Student: A threonine sits among the nonpolar side chains of a target helix, offering both a methyl group and a hydroxyl. What protein is this, and what faces it?

Tutor: It is a Dabb family protein from Pseudomonadota, paired with a nanobody. The structures and outcomes we discuss are model predictions, plausible but untested by experiment.

Student: Here is the target: MVSKKALTLAFAAALFAQAAQADIQHIVVVKYQANTDAGTKADIAKRFLALKDVAKRDGQPYIVSITGGRAISKEGFDQQLEQAFIVTFKNAADRDYFVGKPYRNTMDPDHLALATIVEPLLHRDVDGKVTGLFVFDFNDGAER

And the starting nanobody, numbered sequentially rather than by an antibody scheme: EVQLVESGGGLVQAGGSLRLSCVASGITSDELNTAWYRQPPGNERDWVATIVDGKPYLADSVKGRFTVSRDNAKNTLYLQMNSLEPEDTATYYCWDRINSIWGQGTLVTVSS

Backbone model:
């Protein structure tokens, strides 16, 4: 017979497992086409960082934080990428709203406006394939 | 096949106005995301304006002088350019994000 204390402990453990959620880190790193104006790159960074306050979902801010800046490493391992941004969401639904496809058909309209500014300026190879965009998402603390 | 055609460019005196049009054809319009860019002589292409969900976005260099609008029924993006300055001289391009295509461009020349 399972004791009342053993049953209570199992119930509490299940509730803890359901309550645990990890933030999502959405990493974006870009390289621009050669001779892209430095003022344009700075304006893009300004507009990207401003999304934290500007972007709304159902009238409410939903981005936990954005940090970002220019590449500064001299180690030679940054693949000549130029700007990086880390966007933090509290859950997958907010990340999906921000990103749009493949998760949703539409993306956050303020993010879409920024994408319209950035995408034609991204570095491309000789075949026209975008090579100046790196995106990587992970769940904060998912390995614990 | 999706195509973009700009029109409305020309020669204008400083302080004057022009209205550019970008007509999109071959688009099934469930999502239109087109933008105005310009390429001054001897320089790189720069972003000018876009409109998303009725909200305009303008480069700082043209705020207060240019406005952007869209007629979704005609698949047409407009750029109203007022108080033109010689530094506004450029070939103006429309770019469609969905299909990653450019129009042919329309030349705007602003004389002093």
């Amino acid at each position: 017979m399972v004791s009342k204390k053993a049953l209570t402990l199992a119930f509490a453990a299940a509730l803890f497992a359901q309550a645990a959620q990890a933030d999502i880190q959405h990493i974006v790193v870009v390289k621009y086409q050669a001779n892209t104006d430095a003022g344009t790159k700075a304006d893009i960074a300004k507009r990207f960082l401003a999304l934290k306050d500007v972007a709304k979902r159902d009238g409410q801010p939903y981005i936990v934080s954005i940090t970002g800046g220019r590449a500064i490493s001299k180690e030679g391992f940054d693949q000549q990428l130029e700007q990086a941004f880390i966007v933090t969401f509290k859950n997958a639904a907010d990340r999906d709203y921000f990103v749009g496809k493949p998760y949703r058909n539409t993306m956050d309209p303020d993010h879409l406006a920024l994408a319209t500014i950035v995408e034609p300026l991204l570095h491309r190879d000789v075949d026209g394939k975008v090579t100046g965009l790196f995106v990587f998402d992970f769940n904060d603390g998912a390995e614990r | 096949e999706v195509q973009l055609v700009e029109s409305g460019g020309g020669l204008v005196q400083a302080g004057g106005s022009l209205r550019l049009s970008c007509v999109a054809s071959g688009i099934t319009s469930d999502e239109l995301n087109t933008a105005w860019y310009r390429q001054p002589p001897g320089n790189e292409r720069d972003w000018v304006a876009t409109i998303v969900d009725g909200k305009p976005y303008l480069a700082d260099s043209v705020k207060g002088r240019f406005t952007v609008s869209r007629d979704n029924a005609k698949n047409t993006l407009y750029l109203q350019m007022n108080s033109l300055e010689p530094e506004d001289t450029a070939t103006y391009y429309c770019w469609d994000r969905i299909n990653s295509i450019w129009g042919q461009g329309t030349l705007v020349t602003v004389s002093s």

How do they meet?

Tutor: That threonine is the target's Thr116, in a helical stretch from Pro109 to Leu121. The nanobody covers it with its CDR loops and framework, and also reaches the target's Arg47. Every mutation is in the nanobody, and each variant builds on, and is compared with, the best design so far.

Student: Take Thr50 to Pro with Val52 to Leu, in CDR2. Thr50 grazes the target's Ala113 and Thr116, while Val52 rests against Pro109, Leu112 and Ala113.

Tutor: Predicted binding is much weaker, and no reliable arrangement emerges. Proline may distort the strand, or leucine may crowd the helix.

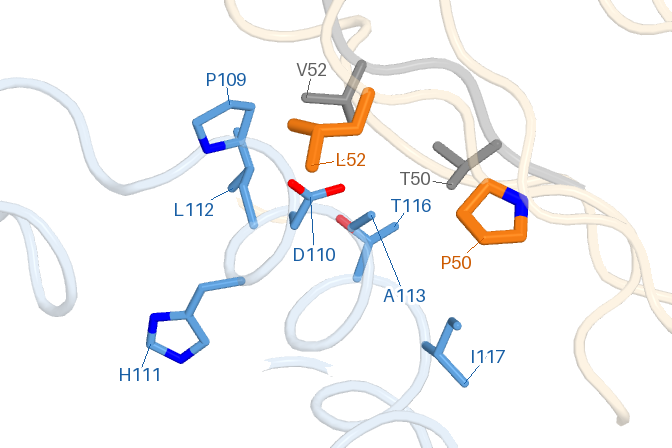
Val52 to Leu and Thr50 to Pro, overlaid on the earlier pose near target Leu112, Ala113 and Thr116, with old side chains gray, new ones orange and target residues blue. Throughout, dashed lines are the polar contacts of just the one model drawn; only those that persist from model to model count as bonds in the text.

Student: What about Asn33 to Leu, Val52 to Ile, Leu58 to Val and Ala59 to Ile? Asn33, in CDR1, touches the target's Leu112 and hydrogen-bonds to Thr116. Leu58's backbone bonds to target Arg47, which Ala59 only brushes.

Tutor: They are predicted to destabilize the complex greatly, leaving its geometry uncertain. Position 52 is again enlarged, but any of the mutations could be responsible.

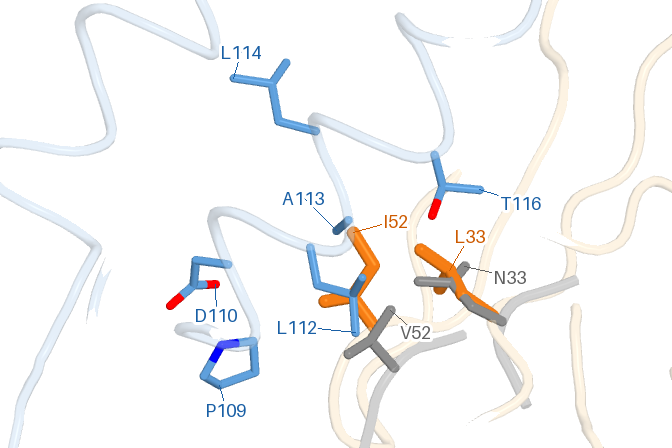
Val52 to Ile and Asn33 to Leu, overlaid on the earlier pose near target Pro109, Leu112 and Thr116.

Student: And Thr50 to Leu with Asp53 to Glu? Like Thr50, Asp53 hardly reaches the target, just skimming Pro109.

Tutor: Predicted binding is stronger, so both carry forward. Leu50 settles against the target's Ala113 and Ile117, Glu53 leans on Pro109, and the nanobody's Tyr37 gains contact with Leu121. The longer side chains probably close gaps along the helix.

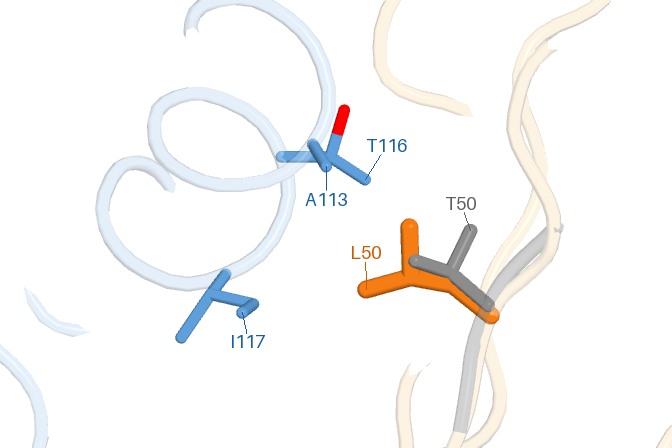
Thr50 to Leu beside target Ala113, Thr116 and Ile117.

Student: Suppose we make Asn33 to His and Ile98 to Asn. Asn33 has its contacts with target Leu112 and Thr116, while Ile98, in CDR3, has no lasting partner.

Tutor: This pair is predicted to stabilize the complex and is kept. His33 still touches Leu112 but lacks the hydrogen bond, and Asn98 stays clear of the target. The contacts don't explain the gain.

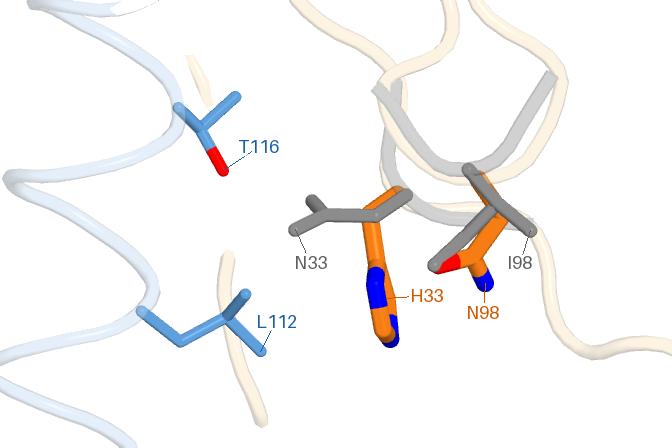
Asn33 to His and Ile98 to Asn, shown with target Leu112 and Thr116.

Student: Consider Leu50 to Gly, Glu53 to Leu, Leu58 to Ala and Arg97 to Tyr. Arg97, in CDR3, lies along the target's Leu112, Ala115 and Thr116 and forms a salt bridge with Glu119. The others meet the helix and Arg47 as before.

Tutor: Predicted binding falls sharply, with no trustworthy placement of the nanobody. Glycine strips away packing and tyrosine cannot form the salt bridge, so both are plausible causes.

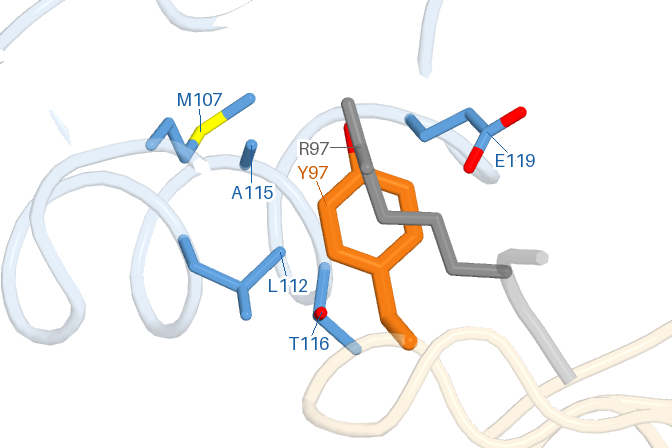
Arg97 to Tyr near target Leu112, Ala115, Thr116 and Glu119.

Student: How about His33 to Trp and Glu53 to Val, which touch the target's Leu112 and Pro109 respectively?

Tutor: The variant is predicted to destabilize the complex substantially. Both new residues keep those partners, though the nanobody's Arg97 stops packing against Glu119. The bulky tryptophan may disturb it, but the contacts hardly account for so large a loss.

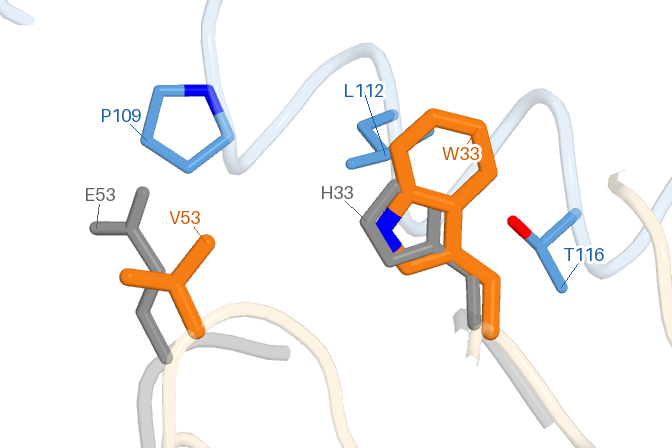
His33 to Trp and Glu53 to Val beside target Pro109, Leu112 and Thr116.

Student: What of Leu50 to Arg with Leu58 to Gln? Leu50 covers the target's Ala113, Thr116 and Ile117, and Leu58 holds Arg47 through its backbone.

Tutor: Much weaker binding is predicted, without a dependable pose. Burying arginine against that largely nonpolar patch is probably costly, though glutamine may contribute.

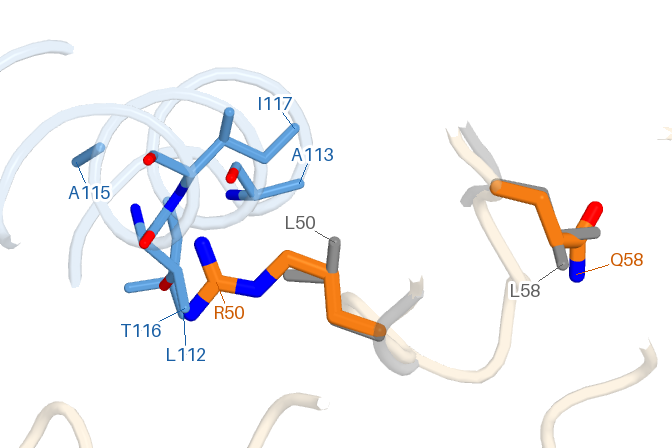
Leu50 to Arg and Leu58 to Gln, overlaid on the earlier pose near target Ala113, Thr116 and Ile117.

Student: And Leu50 to Thr with Arg97 to Tyr, at that same patch and the salt bridge to target Glu119?

Tutor: Predicted binding is weaker. Thr50 touches Ala113 and hydrogen-bonds to Thr116 but misses Ile117. Tyr97 lies against Met107, Leu112, Ala115 and Glu119, with no charge to pair. The nanobody also loses Tyr37's contact with Leu121 and Asp46's bond to target Thr40. The missing salt bridge is a reasonable suspect.

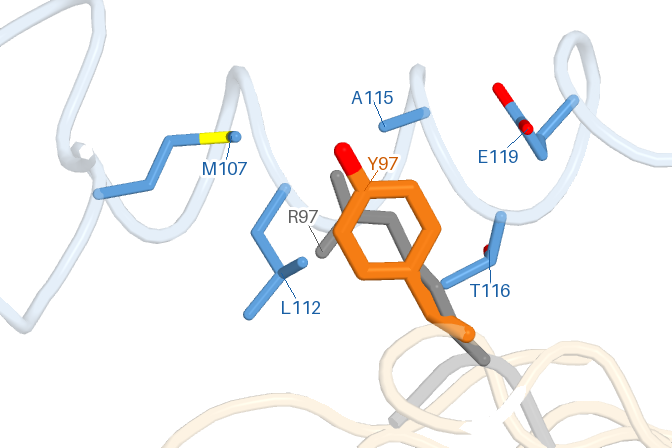
Arg97 to Tyr among target Met107, Leu112, Ala115, Thr116 and Glu119.

Student: Suppose Leu50 to Thr comes instead with Leu58 to Tyr, Asn99 to Glu and Ser100 to Asp. Leu50 and Leu58 have their usual partners, and the two CDR3 residues have no persistent ones.

Tutor: The combination is predicted to stabilize the complex and becomes the best design so far. Asp100 forms a salt bridge with the target's Arg124, Thr50 bonds to Thr116, and Tyr58 preserves the backbone bond. Glu99 stays free, while the nanobody's Tyr57 now also packs against Asp110.

The Leu121 and Thr40 contacts vanish here too, which points further toward Tyr97 as the previous variant's problem. The new salt bridge probably helps, although its effect isn't isolated.

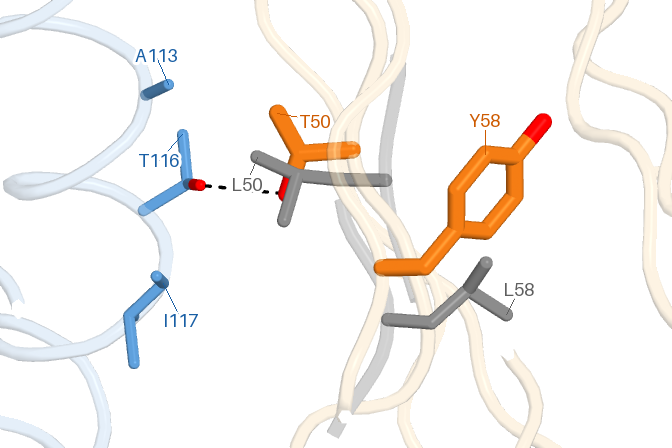
Leu50 to Thr and Leu58 to Tyr, shown with target Ala113, Thr116 and Ile117.

Student: Then what about Thr50 to Tyr and Tyr58 to Ala, which currently bond to the target's Thr116 and Arg47?

Tutor: Predicted binding is far weaker, and the model cannot settle on a pose. An aromatic ring at 50 may not fit where threonine and leucine do.

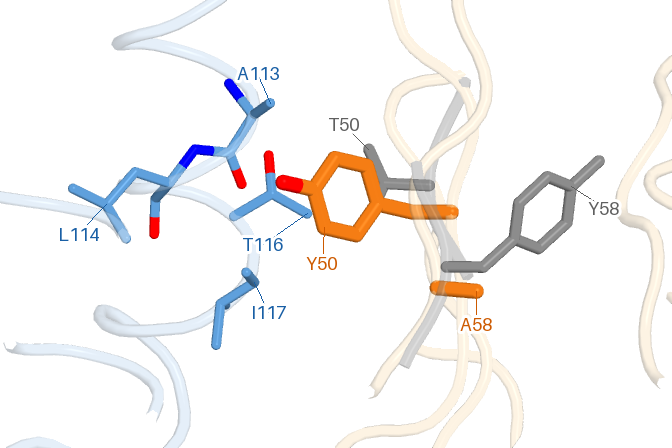
Thr50 to Tyr and Tyr58 to Ala, shown with target Ala113, Thr116 and Ile117.

Student: Take Thr50 to Glu, Val52 to Tyr, Tyr58 to Phe and Asp100 to Ala. The first two sit on the helix, and the others hold target Arg47 and Arg124.

Tutor: They are predicted to destabilize the complex severely, and the nanobody docks differently. Glu50 forms a salt bridge with Arg47, Tyr52 leans on that arginine, Phe58 loses contact, and Ala100 meets target Lys56. Charge and bulk probably drive CDR2 off its original patch.

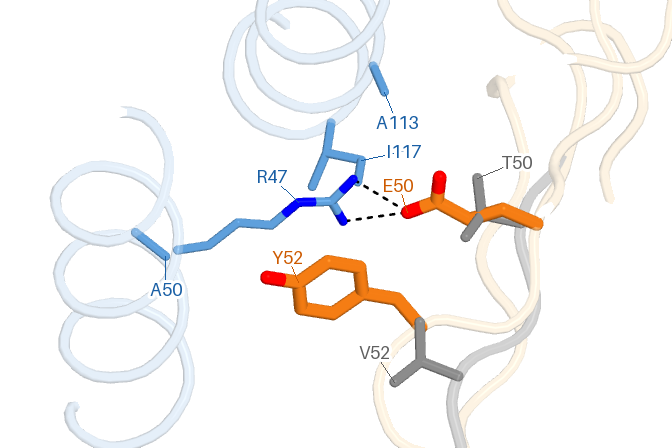
Thr50 to Glu and Val52 to Tyr near target Arg47, Ala113 and Ile117, with the old binder overlaid on the new pose.

Student: What happens with Glu53 to Asp, Arg97 to Tyr, Glu99 to Asn and Asp100 to Glu? Glu53 touches target Pro109, Glu99 is free, and Arg97 and Asp100 pair with Glu119 and Arg124.

Tutor: Predicted binding drops a long way. Asp53 scarcely reaches Pro109, and Asn99 remains free. Tyr97 packs along the helix, but both salt bridges disappear, and Glu100 ends up near the target's Glu119. Attraction seems to give way to repulsion.

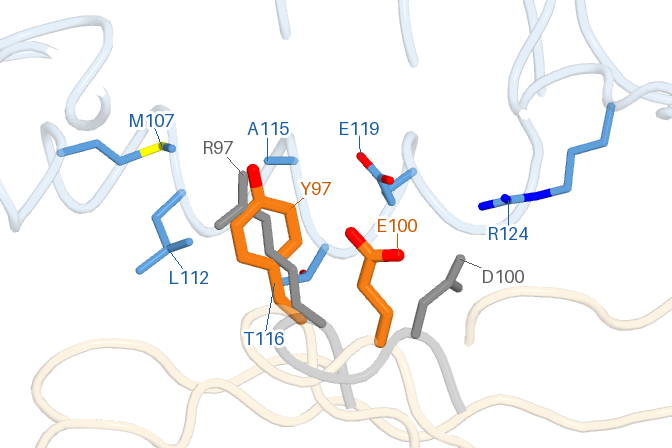
Arg97 to Tyr and Asp100 to Glu near target Leu112, Glu119 and Arg124.

Student: And Glu53 to Asp, Lys55 to Glu, Tyr58 to Val and Asp100 to Phe? Lys55, in CDR2, forms a salt bridge with target Asp110. The others contact Pro109, Arg47 and Arg124.

Tutor: Binding is predicted to be much weaker. Val58 keeps the backbone bond and Phe100 touches Glu119, but Glu55 has no partner and Asp53 only grazes the helix. The nanobody's Thr50 loses Ala113 and its hydrogen bond, and Val52 loses Pro109. Reversing the charge facing Asp110 may loosen the whole loop.

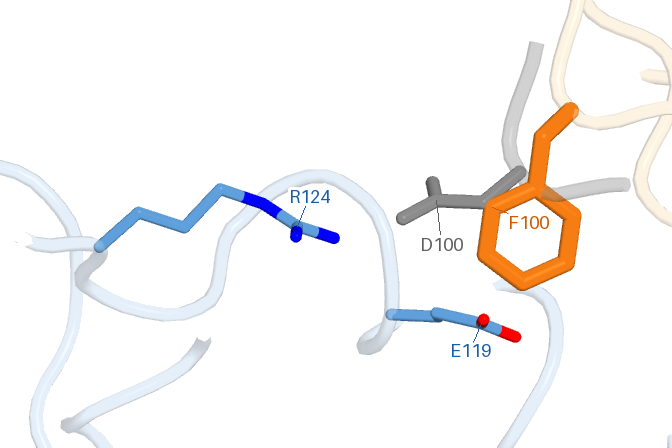
Asp100 to Phe near target Glu119 and Arg124.

Student: What about Ala35 to Val with Asp100 to Phe? Ala35, in CDR1, just brushes target Thr116, and Asp100 pairs with Arg124.

Tutor: A large destabilization of the complex is predicted. Val35 presses on Thr116 and Phe100 on Pro120 and Arg124, while the nanobody's Arg97 leaves Ala115. The added packing apparently cannot replace the salt bridge, or valine crowds the helix.

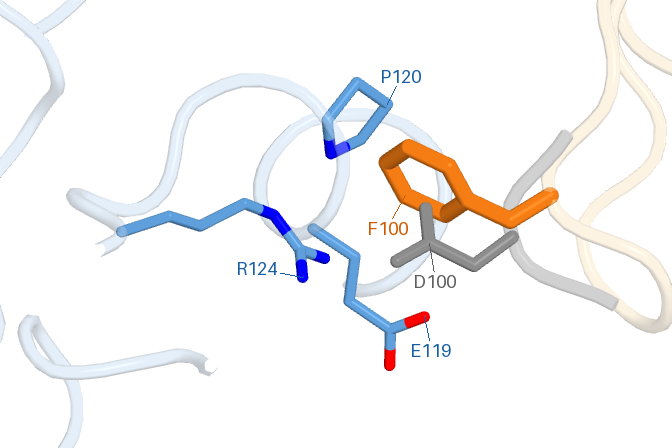
Asp100 to Phe beside target Glu119, Pro120 and Arg124.

Student: Consider Lys55 to Arg, Tyr57 to Asn, Tyr58 to Trp and Trp95 to Arg. Lys55 and Tyr57 both bond to target Asp110, and Tyr58 to Arg47. Trp95, in CDR3, covers Thr116, Glu119 and Pro120.

Tutor: Predicted binding is far weaker, with no credible pose. Removing the aromatic surfaces at 57 and 95 probably costs packing at both ends of the helical stretch.

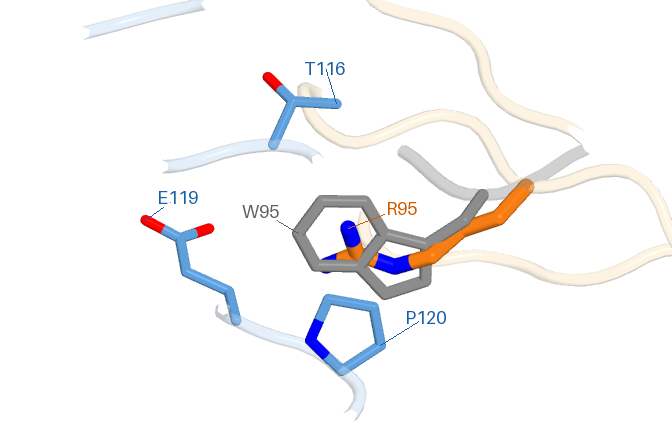
Trp95 to Arg near target Thr116, Glu119 and Pro120.

Student: And Tyr57 to Gln with Tyr58 to Ala? Tyr57 bonds to target Asp110 and rests on it and Ala113, while Tyr58's backbone holds Arg47.

Tutor: These are predicted to destabilize the complex. Ala58 retains the backbone bond, but Gln57 leaves the helix to hydrogen-bond with Arg47. The nanobody's Asp60 loses its salt bridge to that arginine, and Thr50 packs less against Thr116. Glutamine likely cannot match tyrosine's combination of ring and hydroxyl.

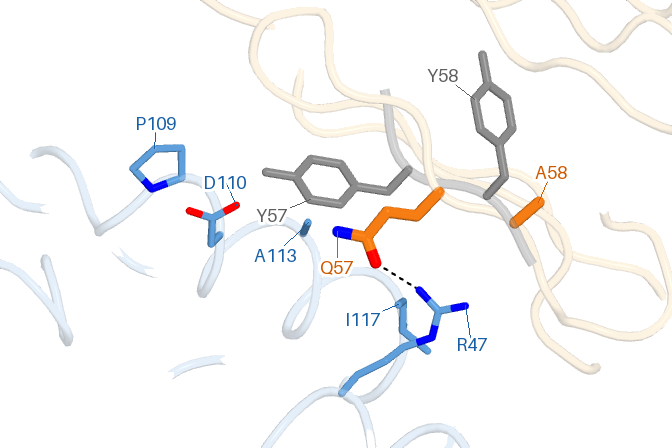
Tyr57 to Gln and Tyr58 to Ala near target Arg47, Asp110 and Ala113.

Student: Which design comes out best overall?

Tutor: The one carrying His33, Thr50, Glu53, Tyr58, Asn98, Glu99 and Asp100. Its predicted binding is far stronger than the starting nanobody's, and its interface is modelled with confidence: EVQLVESGGGLVQAGGSLRLSCVASGITSDELHTAWYRQPPGNERDWVATIVEGKPYYADSVKGRFTVSRDNAKNTLYLQMNSLEPEDTATYYCWDRNEDIWGQGTLVTVSS

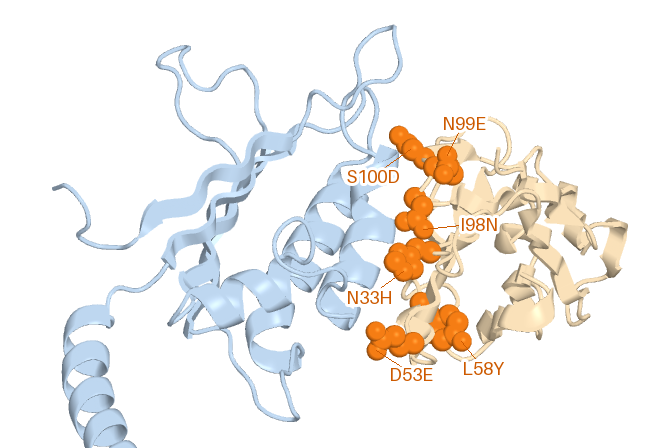
The whole final complex, with the target pale blue, the binder pale orange and side chains that differ from the start as orange spheres.

Student: So what does this target want from a binder?

Tutor: The predictions favor a close fit along its helix. Against target Pro109, Leu112, Ala113 and Thr116, that means threonine or leucine at binder position 50, valine at 52, histidine at 33 and glutamate at 53. Binder aromatics Tyr37, Trp47, Tyr57, Trp95 and Trp102 extend the coverage from Asp110 to Pro120.

Around that core, they favor complementary charges: binder Lys55 for Asp110, Arg97 for Glu119, Asp100 for Arg124 and Asp60 for Arg47. Position 58 bonds through its backbone, which several side chains allow.

They disfavor proline, glycine, charge or a ring at 50, larger residues at 52, and exchanging salt bridges for aromatic packing. Since the mutations come in groups, these preferences are inferences rather than isolated effects.